Student: The target is a glyoxalase-like domain-containing protein from Actinomycetes, and this sequence may be just one domain of it: MDVELEVVVLPVSDVDRAKQFYEGLGWREDADIVGGADFRIVQLTPPGSSCSISFGTGVTTMAPGSLQGLLLVTKDIEATRAEYVERGAPVSEVFHGPAGRFHPEDPSVRLPGPDPEGRSYQSHAVFSDPDGNGWVLQQITTRLPGR

The starting design is a minibinder of 94 residues: GLIVEQQLIDARTGEVVARLRVRRDGDRLDAENYVKRDGRFEPSDPRTPEARALNIYLDFQPDPLDPEKRRPGTTEASATFNGKPYRARRTQFQ

In silico complex, binder last:
Amino acid sequence: MDVELEVVVLPVSDVDRAKQFYEGLGWREDADIVGGADFRIVQLTPPGSSCSISFGTGVTTMAPGSLQGLLLVTKDIEATRAEYVERGAPVSEVFHGPAGRFHPEDPSVRLPGPDPEGRSYQSHAVFSDPDGNGWVLQQITTRLPGR
Amino acid sequence: GLIVEQQLIDARTGEVVARLRVRRDGDRLDAENYVKRDGRFEPSDPRTPEARALNIYLDFQPDPLDPEKRRPGTTEASATFNGKPYRARRTQFQ
């Protein structure tokens, strides 16, 4: 039986600020629903993704900014980084190296620049949303068998 | 039977433009989305913008099968998608 990852709930402290950040990246507004004073749900979808993010009030018990390791795939990491930086996201320089794949949040293990051999999966950049939830951009140009 | 109905209402005109109906089948819920076309409601793809908005609204409501959390009655929320304002109305029958 096939399953799909449909939505990831992000813990945020300020729903409007989070919405502005992600919409600013060009992510589509699926809905913004306000149900009284204590309830709000925003859902946004990255262009080309079947999976969405949600955030709001009363939607999770996770501490704001506590989610790490969310992964976005791109075919052109330099172009994607440049676009996100232009749109106001604090994206790191592109880096590579085997430790970067497993510890992308640790700058001490990064090798500067894209993978010198241009290999798929090997080039990364990172950014955080305003609450500190952490994202990884990964360049994938060809996929491993079974992907 | 039918236990929840949600309606998406164009905030400017008051017109119901979409529905979500949830029926109980034993211990599970069967949901179906509808869109209004030419004055009639027809089944719609759950991934259309209208259906997506109502499915999101449903997903964040109390479980209608949980006797401690279910709340019969009608509630409304304001909603937007694609920058356009709507009202979302939810009626729980049991």

What is the site like?

Tutor: It lies mostly on the target's β-strands. A charged stretch includes Arg28, Glu29, Asp30 and Asp32, while Ile33, Val34, Phe39 and Ile41 are hydrophobic. All the structures and binding effects we discuss are computed, and none is measured.

Student: What does Ser78→Val do in the binder's fifth strand?

Tutor: Computed binding stays about level. The starting design has no reliable placement on the target, whereas Val78 is modelled with a backbone hydrogen bond to the backbone of target Val34. That brings no clear advantage, so the start remains the template, the design on which substitutions are made.

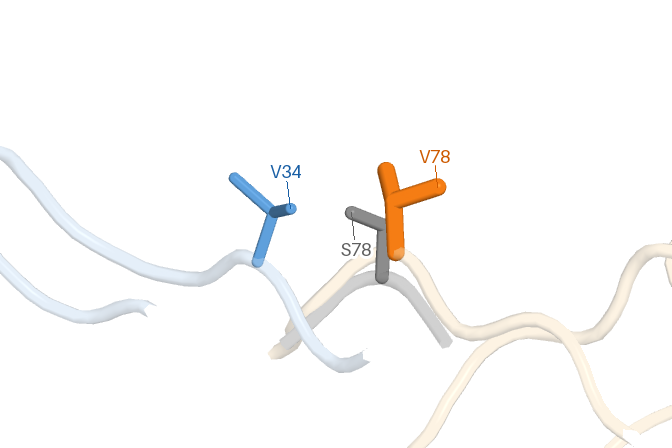
Ser78→Val beside target Val34, with the old side chain gray, the new one orange and the target's residues blue. Dashes in these pictures mark polar contacts in a single prediction; a bond that most other predictions lack is treated as absent in the text.

Student: What about Asn82→Asp with Gly83→Leu, in the loop after that strand?

Tutor: The variant ranks lower and is dropped. Neither it nor the template is placed with confidence, so contacts offer no explanation. Glycine allows turn shapes that leucine resists, but either substitution could be responsible.

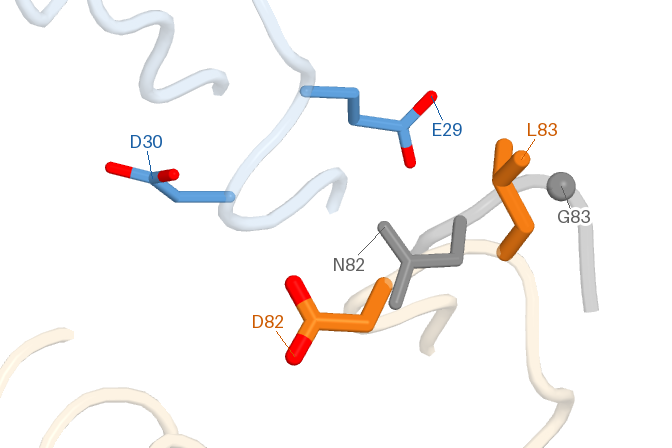
Asn82→Asp and Gly83→Leu, with target Glu29 and Asp30.

Student: And Ala79→Arg, back in the fifth strand?

Tutor: It is less likely to bind, by the model, so Ala79 stays. A long, charged side chain may be hard to accommodate there, though the pose is too uncertain to show it.

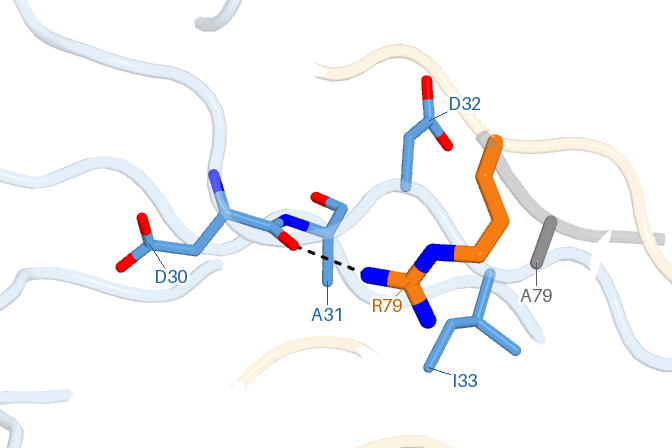
Ala79→Arg, with target Asp30, Ala31, Asp32 and Ile33.

Student: How does the binder's first helix respond to Arg52→Leu with Ile56→Ala?

Tutor: Computed binding goes down, and the template is unchanged. The pair removes a positive charge and shortens a hydrophobic side chain. With two changes and no dependable pose, the cause stays open.

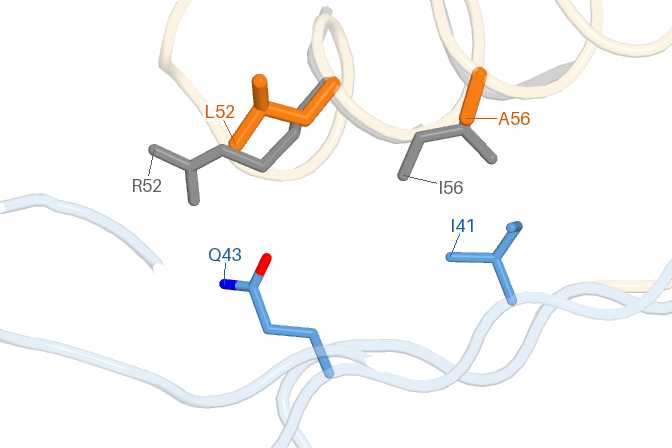
Arg52→Leu and Ile56→Ala, with target Ile41 and Gln43 and the old binder laid onto the new pose.

Student: Suppose the fifth strand takes Ser78→Thr and Thr80→Lys together.

Tutor: That ranks about the same and is not kept. The binder's placement is still unresolved. A level result for a pair can mean that neither substitution matters or that their effects cancel.

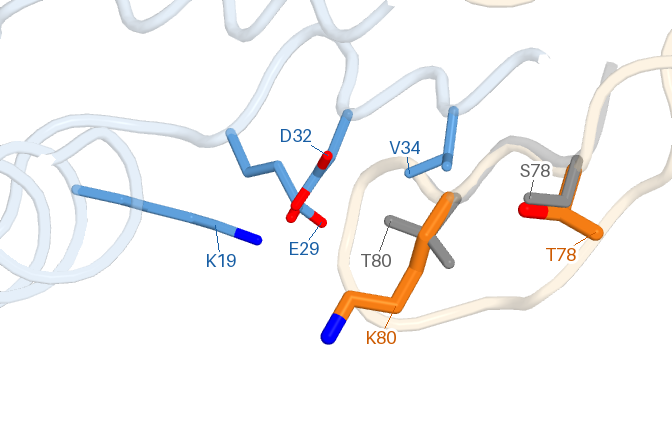
Ser78→Thr and Thr80→Lys, with target Lys19, Glu29, Asp32 and Val34.

Student: What happens with Arg52→His in the helix?

Tutor: Predicted binding hardly moves, so Arg52 stays. Histidine is shorter and mostly uncharged, but comparing two uncertain poses says little about what this position needs.

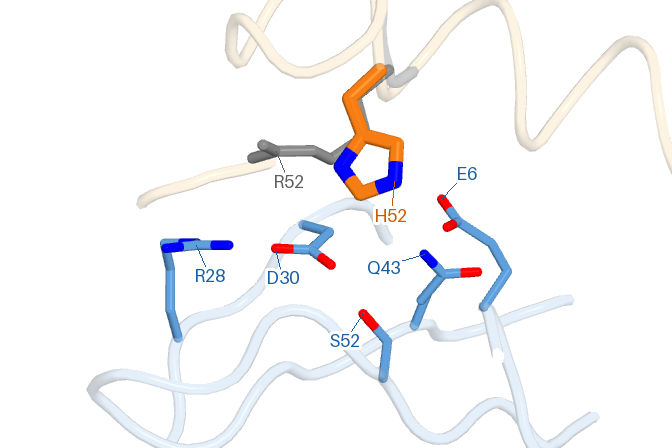
Arg52→His, with target residues including Arg28, Asp30 and Gln43.

Student: And Phe60→Ala in the helix, combined with Asn82→Glu in the loop?

Tutor: The prediction is roughly a tie. This variant does have a defined pose: Ala60 rests against target Phe39 and Ile41, and Glu82 forms backbone hydrogen bonds with target Glu29. Plausible contacts need not raise a design's rank, and the start remains the template.

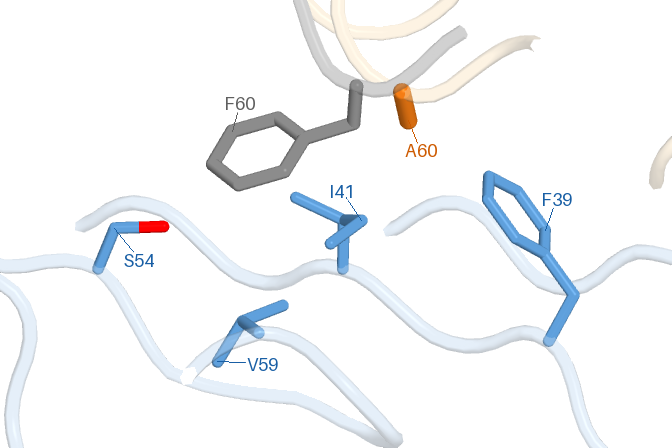
Phe60→Ala, with target Phe39, Ile41, Ser54 and Val59.

Student: What does Ser78→Thr do alone?

Tutor: It comes out ahead in the prediction and becomes the template. Where the serine design has no settled placement, Thr78 pairs its backbone with that of target Val34, as neighbouring strands do in a sheet. Threonine's β-branched side chain favors a strand shape, yet valine is also branched and makes the same bond without a gain. Perhaps the branch and the hydroxyl help in combination. The result also suggests that Thr80→Lys offsets the benefit in the earlier pair.

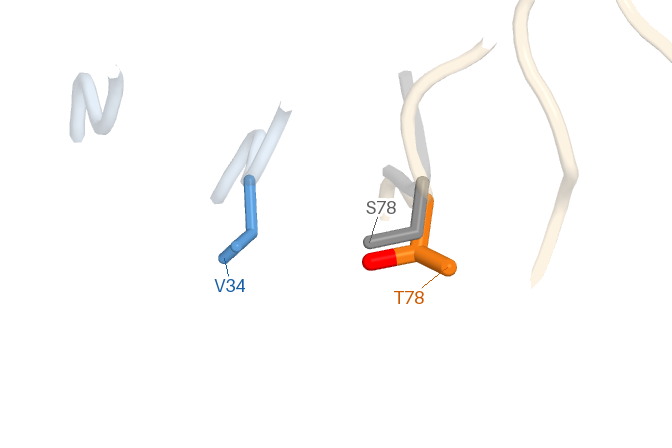
Ser78→Thr, with target Val34.

Student: From that template, what about Tyr57→Phe in the helix with Thr78→Ser?

Tutor: The pair is expected to reduce affinity and is set aside. In the template, Tyr57 lies against target Ile33 and Phe39 while Thr78 bonds to target Val34, but the variant has no trustworthy pose. Returning to serine could account for that, so the value of the tyrosine hydroxyl is unknown.

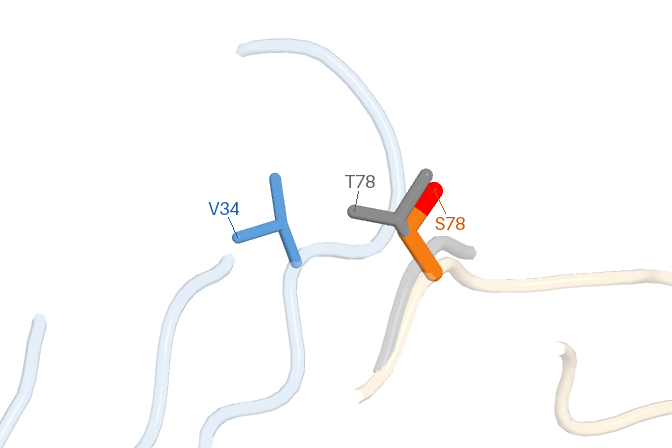
Thr78→Ser, with target Val34.

Student: How does Phe60→Leu fare?

Tutor: It ranks lower, and the template keeps Phe60. The ring contacts target Phe39, Ile41 and Val59, and with leucine the placement becomes uncertain. Both side chains are hydrophobic, so leucine's forked shape may suit this patch less well.

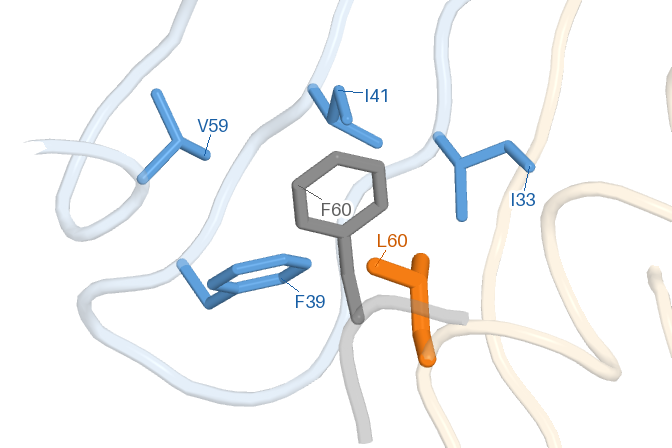
Phe60→Leu, with target Ile33, Phe39, Ile41 and Val59.

Student: And Phe81→Val, in the fifth strand?

Tutor: Computed binding goes up sharply, making this the new template. Phe81 only grazes target Glu29, Asp30 and Ala31, and Val81 just brushes the first two. The gains appear elsewhere: binder Arg52 now sits against target Asp30, and binder Asn82 pairs its backbone with target Glu29. A likely reading is that the bulky ring gets in the way of this polar stretch, while the smaller, strand-favoring valine lets both helix and loop settle.

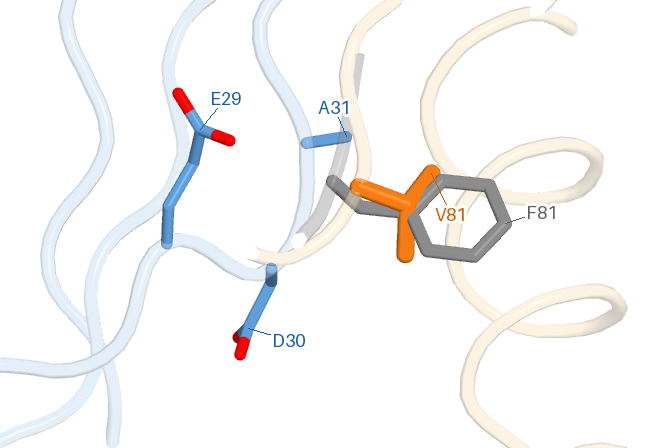
Phe81→Val, with target Glu29, Asp30 and Ala31.

Student: What does Asn82→Glu do by itself on this template?

Tutor: The variant is more likely to bind, by the model, and Glu82 is carried forward. It keeps asparagine's backbone hydrogen bonds with target Glu29 and adds contact with target Arg28. A longer, negative side chain plausibly suits that positive neighbour, although the modelled contact is packing and not a salt bridge. Its earlier tie involves a second substitution and a different template, either of which could mask a benefit.

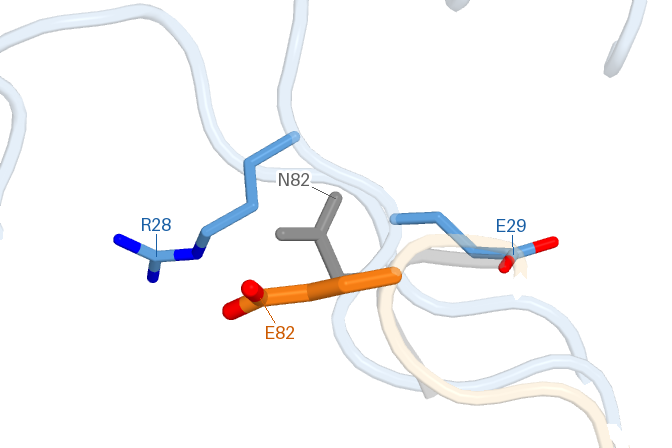
Asn82→Glu, with target Arg28 and Glu29.

Student: What about Ile56→Gln in the helix with Ala79→Ile in the strand?

Tutor: That falls far behind in the prediction, and neither is kept. In the template, Ile56 nestles among target Asp30, Ile33, Ile41 and Gln43, and Ala79 also meets target Ile33. The variant can no longer be placed reliably. Glutamine may be too polar for that partly hydrophobic spot, or isoleucine too large at position 79, but the pair cannot separate these explanations.

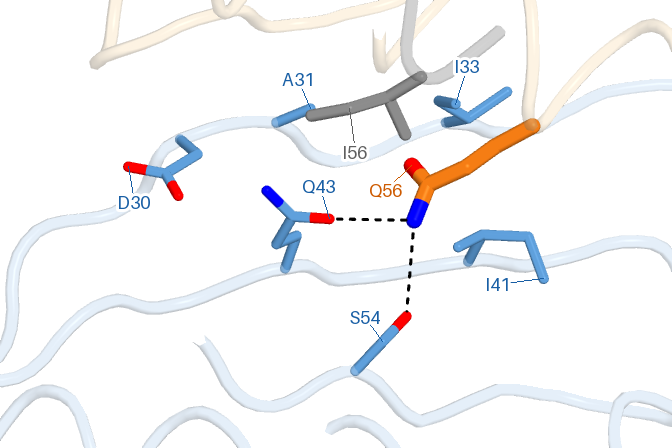
Ile56→Gln, with target residues including Asp30, Ile33, Ile41 and Gln43.

Student: And Phe60→Ala with Gln61→Arg, where the helix runs into a loop?

Tutor: Together they are expected to enhance affinity, and both enter the template. Ala60 still touches target Phe39 and Ile41 but gives up target Val59, and binder Ala79 loses its contact with target Ile33. Meanwhile, Arg61 leans on target Phe39, which Gln61 scarcely reaches. Arginine can lie favorably against an aromatic ring, and alanine may make room for it, though neither substitution can take the credit alone. Since leucine does poorly at position 60, the results there follow no simple size rule.

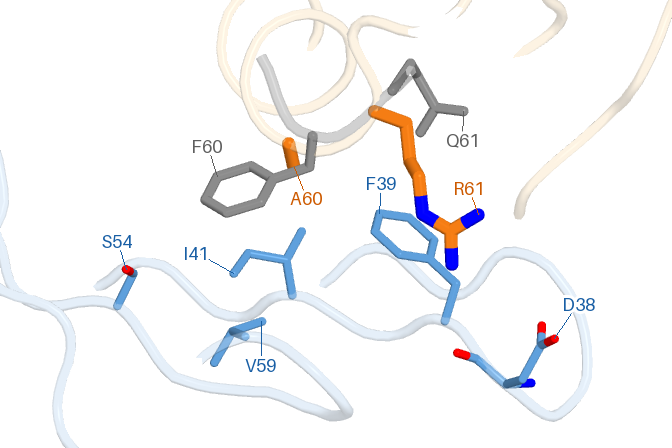
Phe60→Ala and Gln61→Arg, with target residues including Phe39, Ile41 and Val59.

Student: What does Tyr57→Arg do in the helix?

Tutor: Computed binding drops steeply, so Tyr57 stays. Tyrosine covers target Ile33 and Phe39, whereas arginine retains only Phe39. Binder Leu58 and Ala79 pick up contact with target Ile33, but binder Arg52 and Ile56 lose their packing against target Asp30, and binder Ala60 loses target Ile41. The aromatic ring seems to seat the whole helix in a way that a flexible, charged chain does not.

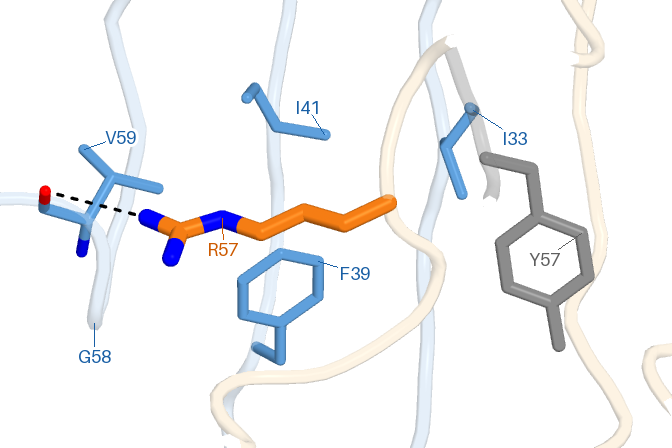
Tyr57→Arg, with target residues including Ile33, Phe39 and Ile41.

Student: Which design ranks highest overall?

Tutor: The one carrying Phe60→Ala, Gln61→Arg, Ser78→Thr, Phe81→Val and Asn82→Glu. It ranks far above the start, and its interface is predicted with confidence. Its sequence is: GLIVEQQLIDARTGEVVARLRVRRDGDRLDAENYVKRDGRFEPSDPRTPEARALNIYLDARPDPLDPEKRRPGTTEATATVEGKPYRARRTQFQ

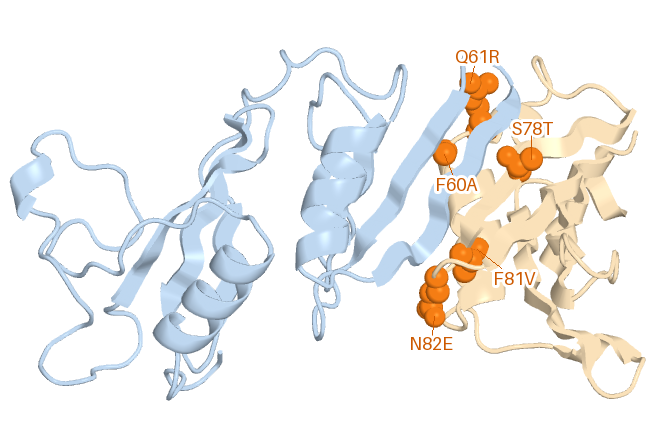
The whole final complex, with the target pale blue, the binder pale orange and the side chains that differ from the start as orange spheres.

Student: So what does this target want from a binder?

Tutor: The predictions favor a strand that pairs with the target's strand, plus a helix that covers the hydrophobic patch alongside. Binder Thr78, Thr80 and Glu82 make backbone hydrogen bonds with target Val34, Asp32 and Glu29 respectively, and binder Gly83 also bonds to that glutamate. Along this edge, the favored side chains are threonine at 78, a compact valine at 81 and a glutamate at 82 that reaches target Arg28.

On the binder's helix, Arg52 forms a salt bridge with target Asp30, despite the like charge of target Arg28 nearby. Hydrophobic Ile56 and aromatic Tyr57 cover target Ile33, and Tyr57 joins the pair of small Ala60 and long Arg61 around target Phe39.

In the binder, the predictions argue against phenylalanine at 81, arginine at 57 or 79, and leucine at 60. On weaker evidence from paired substitutions, they also favor keeping position 56 large and hydrophobic, 79 small, 80 free of lysine and 83 as glycine.